Q: The target is the zinc uptake regulator, a Fur family transcriptional regulator from Bosea sp. CRIB-10.
Target sequence: MAQMTRSTDLDGLIALGTARARSRRQSLTPLRTQVLAVLAAQSRPLGAYDIQRALSASKHMSPISIYRSLEFLMEIGLVHRLATQSAYVLLKRPPAENETLLCLVCRSCGEVDEVSSPAVGQTLGSTLAAASFTPASRLMEVEGDCSDCRRRMSLSHPG
Starting binder: SNDEMLQSVVDGFINKFLRKMRRASPEERKEILERFKRFMKMFLGDEEYYQRFLRKLERRMAQ

Co-folded model of the target and the binder:
Amino acid sequence: MAQMTRSTDLDGLIALGTARARSRRQSLTPLRTQVLAVLAAQSRPLGAYDIQRALSASKHMSPISIYRSLEFLMEIGLVHRLATQSAYVLLKRPPAENETLLCLVCRSCGEVDEVSSPAVGQTLGSTLAAASFTPASRLMEVEGDCSDCRRRMSLSHPG
Amino acid sequence: SNDEMLQSVVDGFINKFLRKMRRASPEERKEILERFKRFMKMFLGDEEYYQRFLRKLERRMAQ
């Protein structure tokens, strides 16, 4: 079973983002840091519009600058855009660049959890190689029900 | 509104900060607080929003 790991706090994510940006001859600019921070402050995925609203309270922020910042944060592996939603999630335990990460998306409450499993990564890699398919992404989404929601469903809908 | 969304984000930061303070040793707490205030000043950018944050933080720390 894949081991659930503890979240990296915001200071750690900023340090990791700074290092990864530097390795690409880029920087974790103030805007990139602010977008990362908004995602870190929330427990649920956010759309680009919500991020823009939070940052625009004190000054005007263009949607294009928000999307460009999100694109960069995804490029360096700290943010993921959920394929099943128009929303972005912070990767609380960002994987190594060649590691496979599973995002567990609860379809009932929208919360996202993360697991990393070398065994799943090896099996996926072998399967894709047998299919002559080169994946573009090291991250997979699995939709389901978290334990809290499953418990709530059992109490509300016993059948 | 933009202000409501920003205040939700500010609340999220304060909640995480308070959890970090609970786990921190007495020797670490001053540095953690000063780093948090410095980050929030940069994050909010606006002096009025920063002062609102400081008042909210004071109330939350007194609890």
């Amino acid at each position: 079973m894949a081991q659930m790991t503890r979240s990296t706090d915001l200071d750690g994510l900023i340090a990791l983002g700074t290092a990864r940006a530097r390795s690409r001859r880029q920087s974790l600019t103030p805007l990139r840091t602010q977008v990362l921070a908004v995602l870190a402050a929330q427990s649920r995925p956010l759309g680009a519009y919500d991020i823009q609203r939070a940052l625009s309270a004190s000054k005007h922020m263009s949607p294009i600058s928000i999307y460009r910042s999100l694109e960069f944060l995804m490029e360096i592996g700290l943010v993921h855009r959920l394929a099943t939603q128009s929303a972005y999630v912070l990767l609380k335990r960002p994987p190594a660049e060649n590691e496979t990460l599973l995002c567990l998306v609860c379809r009932s409450c929208g919360e996202v959890d993360e697991v990393s499993s070398p065994a799943v990564g090896q099996t996926l890699g072998s399967t894709l190689a047998a299919a002559s398919f080169t994946p573009a992404s090291r991250l997979m989404e699995v939709e389901g029900d978290c334990s809290d929601c499953r418990r709530r469903m059992s109490l509300s809908h016993p059948g | 509104s933009n202000d409501e969304m920003l205040q939700s984000v500010v609340d999220g930061f304060i909640n995480k900060f308070l959890r970090k303070m609970r786990r921190a040793s007495p020797e670490e707490r001053k540095e953690i607080l000063e780093r948090f205030k410095r980050f929030m000043k940069m994050f909010l950018g606006d002096e009025e929003y920063y002062q609102r944050f400081l008042r909210k933080l004071e109330r939350r720390m007194a609890q």
All structures and outcomes discussed here are computed by a structural model, plausible but not confirmed by any measurement. In the first round, p.Leu44Val and p.Asp46Met are made together in the loop after the binder's second helix. What happens?

A: The pair is a much poorer predicted binder, so the starting design stays the best design so far. Leu44's backbone hydrogen-bonds to the target's Ser58, and Asp46 touches the same residue lightly. With both mutations, the model no longer places either residue reliably. Met46 swaps a charge for a greasy side chain and Val44 is smaller, but the round can't say which matters more.

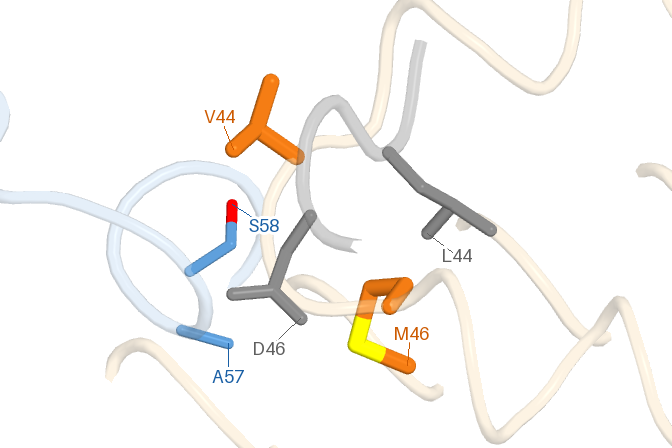
Close-up of p.Leu44Val and p.Asp46Met laid onto the earlier design's pose, with the old side chains gray, the new ones orange and the target's Ala57 and Ser58 blue. These views use one predicted model apiece and draw its polar contacts as dashes; the text follows the consensus of the predictions, so the two can differ.

Q: Next, p.Leu44Ile is paired with p.Tyr49Asn, at the third helix. Does the interface tolerate them?

A: This pair is predicted to bind worse, and neither mutation is kept. Tyr49's side chain hydrogen-bonds to the backbone of the target's Ala57 and lies against Ala57 and Ser58. In the variant, neither Ile44 nor Asn49 has a dependable position. Asn is smaller and lacks the aromatic ring, which may cost contact, though the two effects can't be separated.

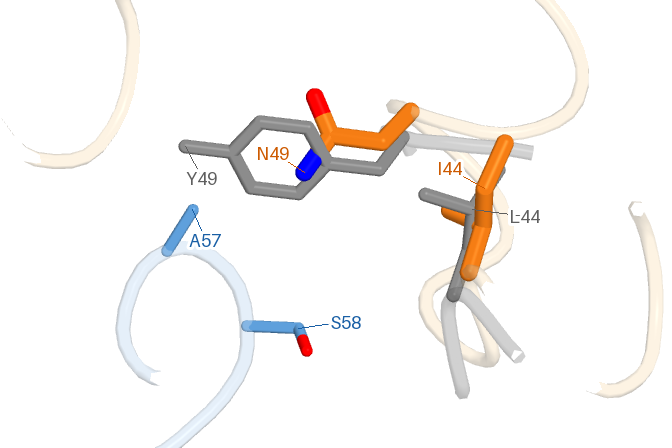
Close-up of p.Tyr49Asn and p.Leu44Ile beside the target's Ala57 and Ser58.

Q: What does p.Asp3Glu do, near the start of the first helix?

A: It ranks better, and Glu3 is carried forward. The contacts don't explain why: Asp3 only grazes the target's Ala57, and Glu3 makes no lasting contact at all. The charge is unchanged and the side chain is just one carbon longer, so the cause remains open.

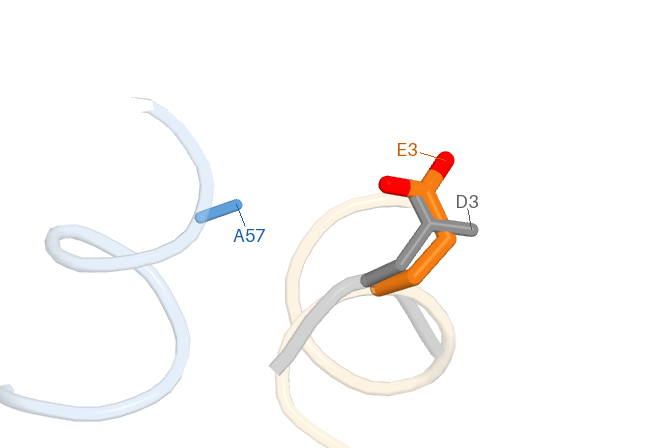
Close-up of p.Asp3Glu beside the target's Ala57.

Q: With Glu3 in place, p.Phe13Asp changes the middle of the first helix. How does it fare?

A: The modelled interaction gets much weaker, and Phe13 stays. Phe13 sits against the target's Leu10, Ala37 and Ala41, whereas Asp13 has no reliable placement. A negative charge is probably a poor substitute for an aromatic ring among such nonpolar side chains.

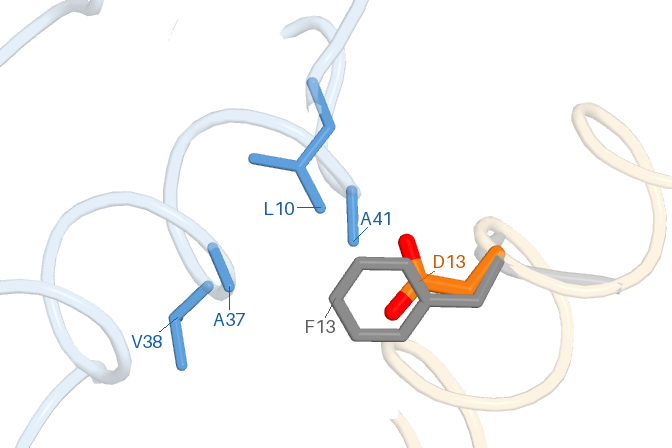
Close-up of p.Phe13Asp laid onto the earlier design's pose, with the target's Leu10, Ala37, Val38 and Ala41.

Q: And p.Met5Tyr, nearer the start of that helix?

A: It is predicted to bind much more weakly, so Met5 stays. Met5 nestles among the target's Leu46, Asp50, Arg53 and Ala54, and the model can't settle Tyr5 there. Tyr is bulkier and more rigid than Met, which may make it hard to accommodate.

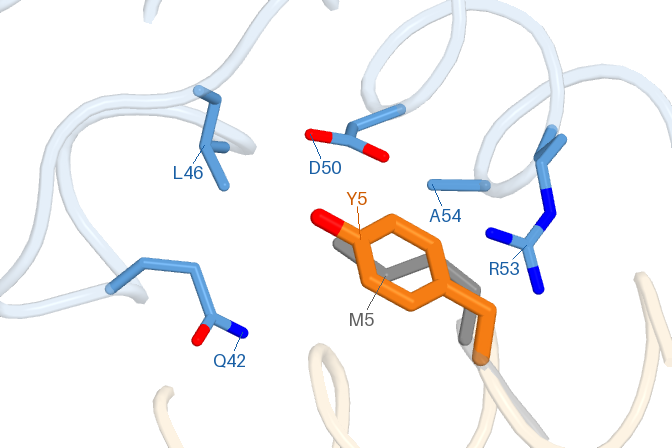
Close-up of p.Met5Tyr with the target's Gln42, Leu46, Asp50, Arg53 and Ala54.

Q: Suppose p.Met5Tyr is combined with p.Ser1Asp, at the binder's first residue?

A: The double mutant also ranks much worse, and the best design so far is unchanged. Ser1 makes only slight contact with the target's Arg53, and neither Asp1 nor Tyr5 is reliably placed. Since p.Met5Tyr alone brings a large predicted loss, it is probably enough to account for this one. An acid near Arg53 could in principle attract it, but no rescue appears.

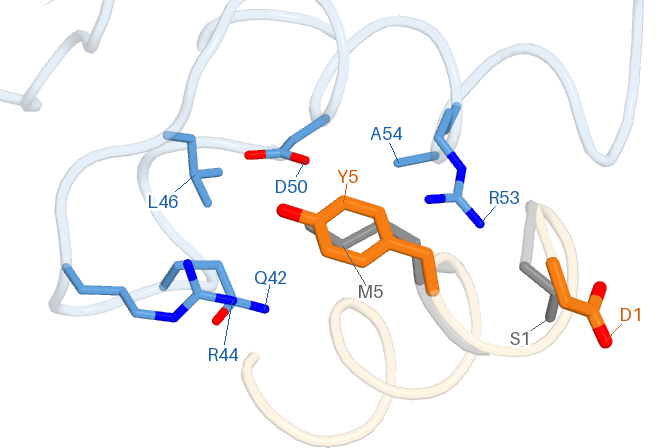
Close-up of p.Met5Tyr and p.Ser1Asp with the target's Gln42, Arg44, Leu46, Asp50, Arg53 and Ala54.

Q: The next round tests p.Leu6Arg, beside Met5. What is the result?

A: A much poorer predicted binder, so Leu6 is retained. Leu6 rests on the target's Ala57, a contact that disappears when the model fails to place Arg6. A long, charged side chain likely suits this small nonpolar neighbor badly.

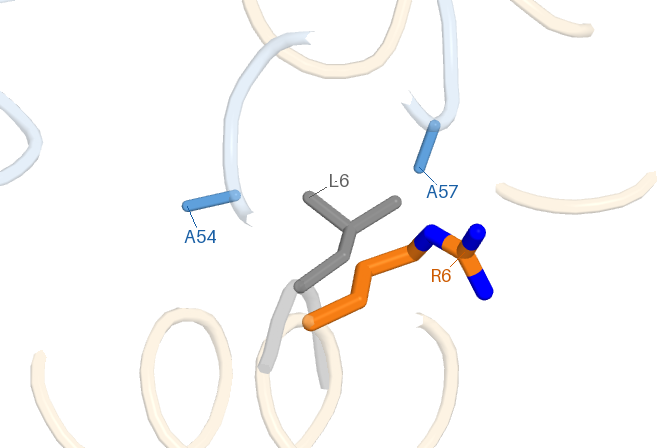
Close-up of p.Leu6Arg with the target's Ala54 and Ala57.

Q: Now p.Gly12Phe in the first helix and p.Tyr49Lys in the third, together?

A: The modelled interaction becomes much weaker, and both mutations are dropped. Gly12 comes close to the target's Ala41 with only light contact, while Tyr49 holds Ala57 and Ser58. Neither replacement finds a dependable position. Phe12 may be too large for the space a glycine leaves, but the loss of Tyr49 could contribute as well.

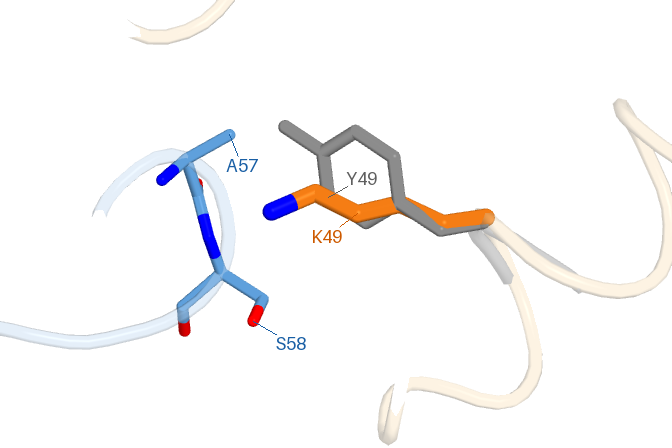
Close-up of p.Tyr49Lys laid onto the earlier design's pose, with the target's Ala57 and Ser58.

Q: How about p.Leu6Phe with p.Phe43Met, the latter in the second helix?

A: Together they are predicted to bind much worse, and the design stays as it was. Leu6 loses its contact with the target's Ala57. Phe43 loses its place against Gln34, Ala37, Val38 and Leu55, along with its backbone hydrogen bond to Gln34. Two nonpolar residues change size and shape at once, so the blame can't be divided.

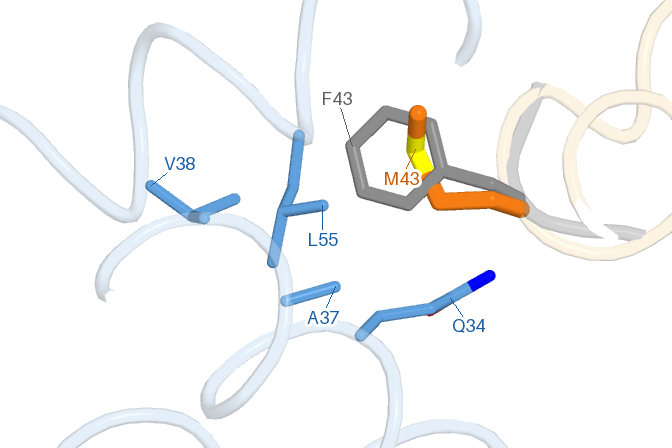
Close-up of p.Phe43Met laid onto the earlier design's pose, with the target's Gln34, Ala37, Val38 and Leu55.

Q: Then p.Phe43Leu by itself?

A: This single mutation ranks much worse too, and Phe43 remains. Leu43 has no reliable placement against the target's Gln34, Ala37, Val38 and Leu55. Leu is nonpolar but smaller and not aromatic, so the site appears to need more than greasiness.

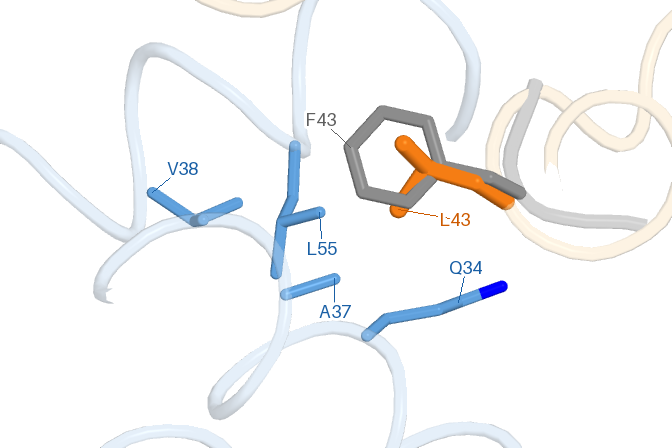
Close-up of p.Phe43Leu with the target's Gln34, Ala37, Val38 and Leu55.

Q: One residue earlier, what does p.Met42Ile do?

A: It is a poorer predicted binder, and Met42 is kept. Met42 lightly touches the target's Thr33 and Gln34; Ile42 keeps only a light touch on Gln34. Ile is shorter and stiffer, which may explain the lost reach, but so small a change in contact hardly accounts for the result.

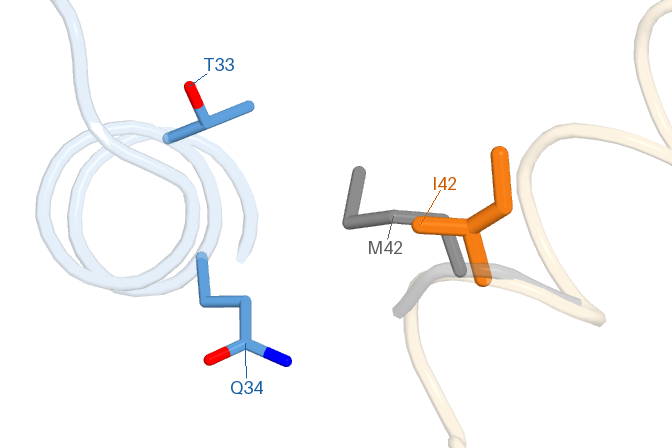
Close-up of p.Met42Ile with the target's Thr33 and Gln34.

Q: Next come p.Phe39His in the second helix and p.Leu44Phe in the loop. What do they do together?

A: The pair is predicted to bind much more tightly, and both mutations are carried forward. Phe39 sits against the target's Leu10 and Ala37; His39 instead hydrogen-bonds to Asp11 and rests on Ile14. A polar ring may suit this mix of acidic and nonpolar neighbors. Residue 44 touches Ser58 only lightly before and after, so the contacts don't show what Phe44 adds, and the credit stays shared.

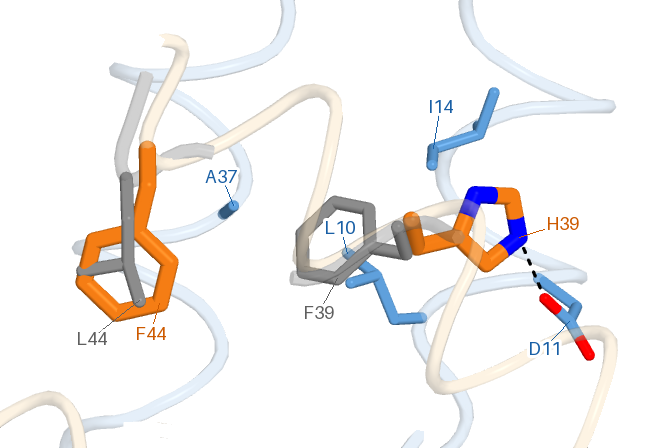
Close-up of p.Phe39His and p.Leu44Phe with the target's Leu10, Asp11, Ile14 and Ala37.

Q: On that design, p.Lys16Met in the first helix is joined by p.Tyr49His in the third. Better or worse?

A: Better: the modelled interaction gets stronger, and Met16 and His49 both stay. Lys16 contacts the target's Ala41, while Met16 reaches Thr8, Ala40 and Ala41. His49 keeps Ser58 but gives up Ala57 and the hydrogen bond to its backbone. An uncharged, flexible Met plausibly suits the alanines better than Lys, though this round alone can't assign the gain.

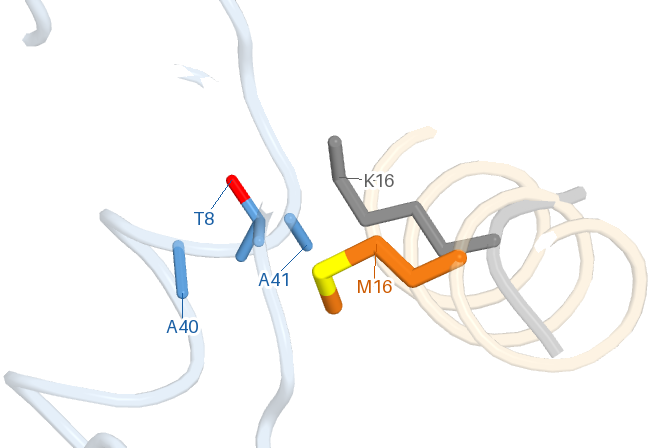
Close-up of p.Lys16Met with the target's Thr8, Ala40 and Ala41.

Q: Position 13 returns with p.Phe13Leu. Does it matter?

A: Hardly: predicted binding is about the same, and Phe13 is kept. Leu13 still lies against the target's Ala37 and Ala41, consistent with a site that accepts different nonpolar side chains. Nearby, Leu6 gains Ala54, Val9 gains Ala41, and Met16 trades Ala41 for Leu10, while Phe43 loses its backbone hydrogen bond to Gln34.

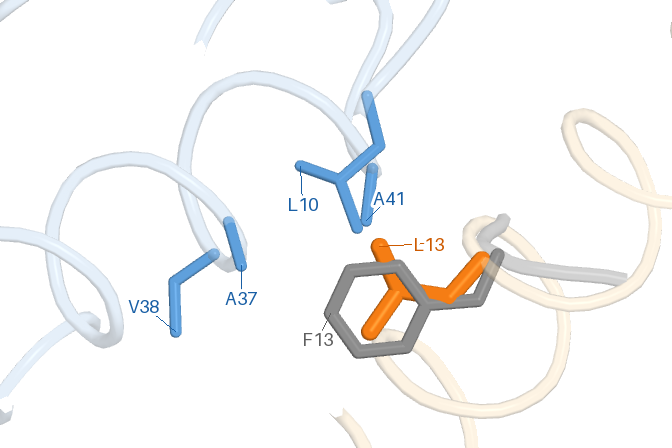
Close-up of p.Phe13Leu with the target's Leu10, Ala37, Val38 and Ala41.

Q: What if p.His39Phe restores the original residue at 39?

A: It ranks level with the best design so far, which keeps His39. Phe39 gives up the hydrogen bond to the target's Asp11 but contacts Ala37 as well as Leu10 and Ile14. Gly45 gains a backbone hydrogen bond to Ser58, while Phe43 loses its own to Gln34 and its contact with Ala37. Nonpolar contact may offset the lost polar one, which hints that His39 isn't essential to the earlier gain.

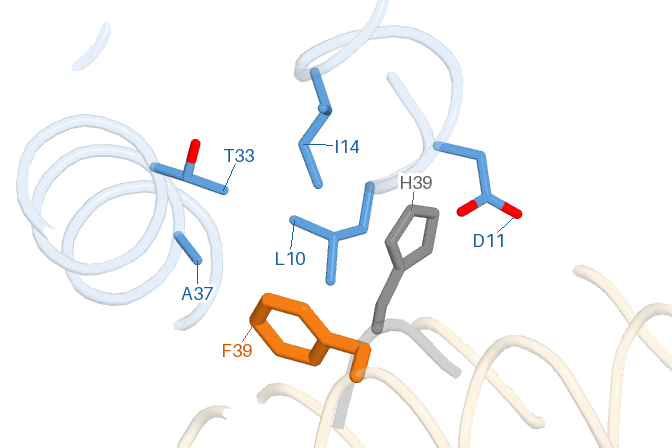
Close-up of p.His39Phe with the target's Leu10, Asp11, Ile14, Thr33 and Ala37.

Q: And p.Phe13Leu together with p.His49Tyr, which restores the original Tyr49?

A: No real change in predicted binding, so neither is carried forward. Leu13 keeps the target's Ala37 and Ala41, and Tyr49 regains Ala57, including the hydrogen bond to its backbone, alongside Ser58. Val9 gains Ala41; Met16 swaps Ala41 for Asp9 and Leu10; Phe43 loses its backbone hydrogen bond to Gln34. Both aromatic rings seem workable at 49, so Met16 may account for more of the earlier gain than His49.

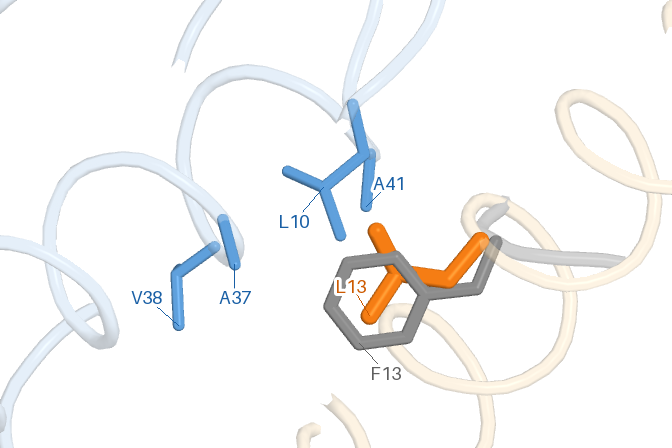
Close-up of p.Phe13Leu with the target's Leu10, Ala37, Val38 and Ala41.

Q: Finally, p.Gly12Ile in the first helix?

A: It is a much poorer predicted binder, and Gly12 stays. Gly12 lightly touches the target's Ala41, but Ile12 has no dependable placement. The likeliest reason is size: a branched side chain where glycine has none may crowd the close approach.

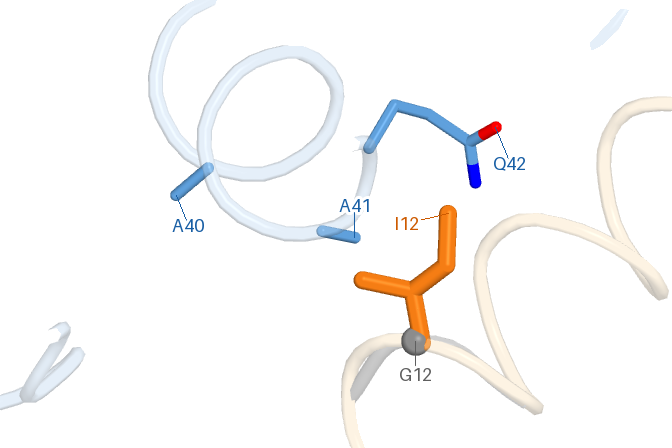
Close-up of p.Gly12Ile laid onto the earlier design's pose, with the target's Ala40, Ala41 and Gln42.

Q: Which design is the overall best?

A: The one carrying p.Asp3Glu, p.Lys16Met, p.Phe39His, p.Leu44Phe and p.Tyr49His, which is predicted to bind much better than the start.
Final binder: SNEEMLQSVVDGFINMFLRKMRRASPEERKEILERFKRHMKMFFGDEEHYQRFLRKLERRMAQ

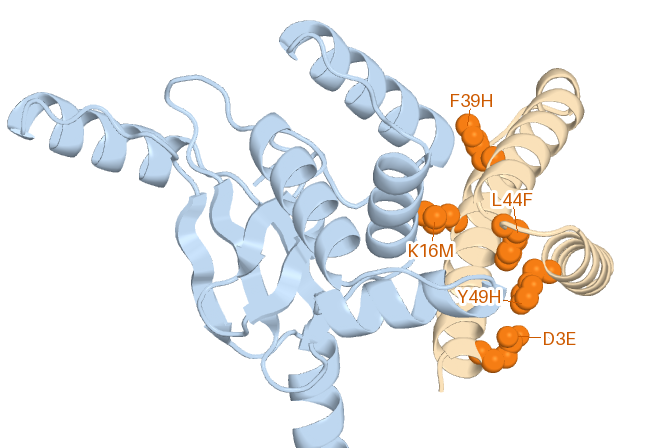
The whole final complex, with the target pale blue, the binder pale orange and the side chains that differ from the start shown as orange spheres.

Q: So what does this target want from a binder?

A: The predictions favor a nonpolar face on the binder's first two helices, set against the target's Ala37, Val38, Ala41, Leu55 and Ala57. Phe43 is the most demanding position tested there: even Leu fails. Position 13 accepts Phe or Leu but not Asp. Met5 is favored over Tyr, and Leu6 over Arg; Phe6 was tried only alongside a change at 43, so it remains unresolved.

Gly12 is best left without a side chain, as Ile fails alone and Phe fails in a pair. Met16 looks favorable beside Thr8, Ala40 and Ala41. Position 39 takes His or Phe about equally in the later design, and position 49 appears to take His or Tyr; Asn49 and Lys49 appear only in losing pairs. At 44, Phe belongs to a winning pair, Val and Ile to losing ones, so the preference is suggestive only. Glu3 and Met42 are favored for reasons the contacts leave unclear.

Around this core, the binder's Lys20 forms salt bridges with the target's Asp9 and Asp11, and Arg35 with Asp11. Neither was varied, but positive charge makes sense opposite those acids. The main things to avoid are charge within the nonpolar face, bulk at Gly12 and a smaller side chain at Phe43.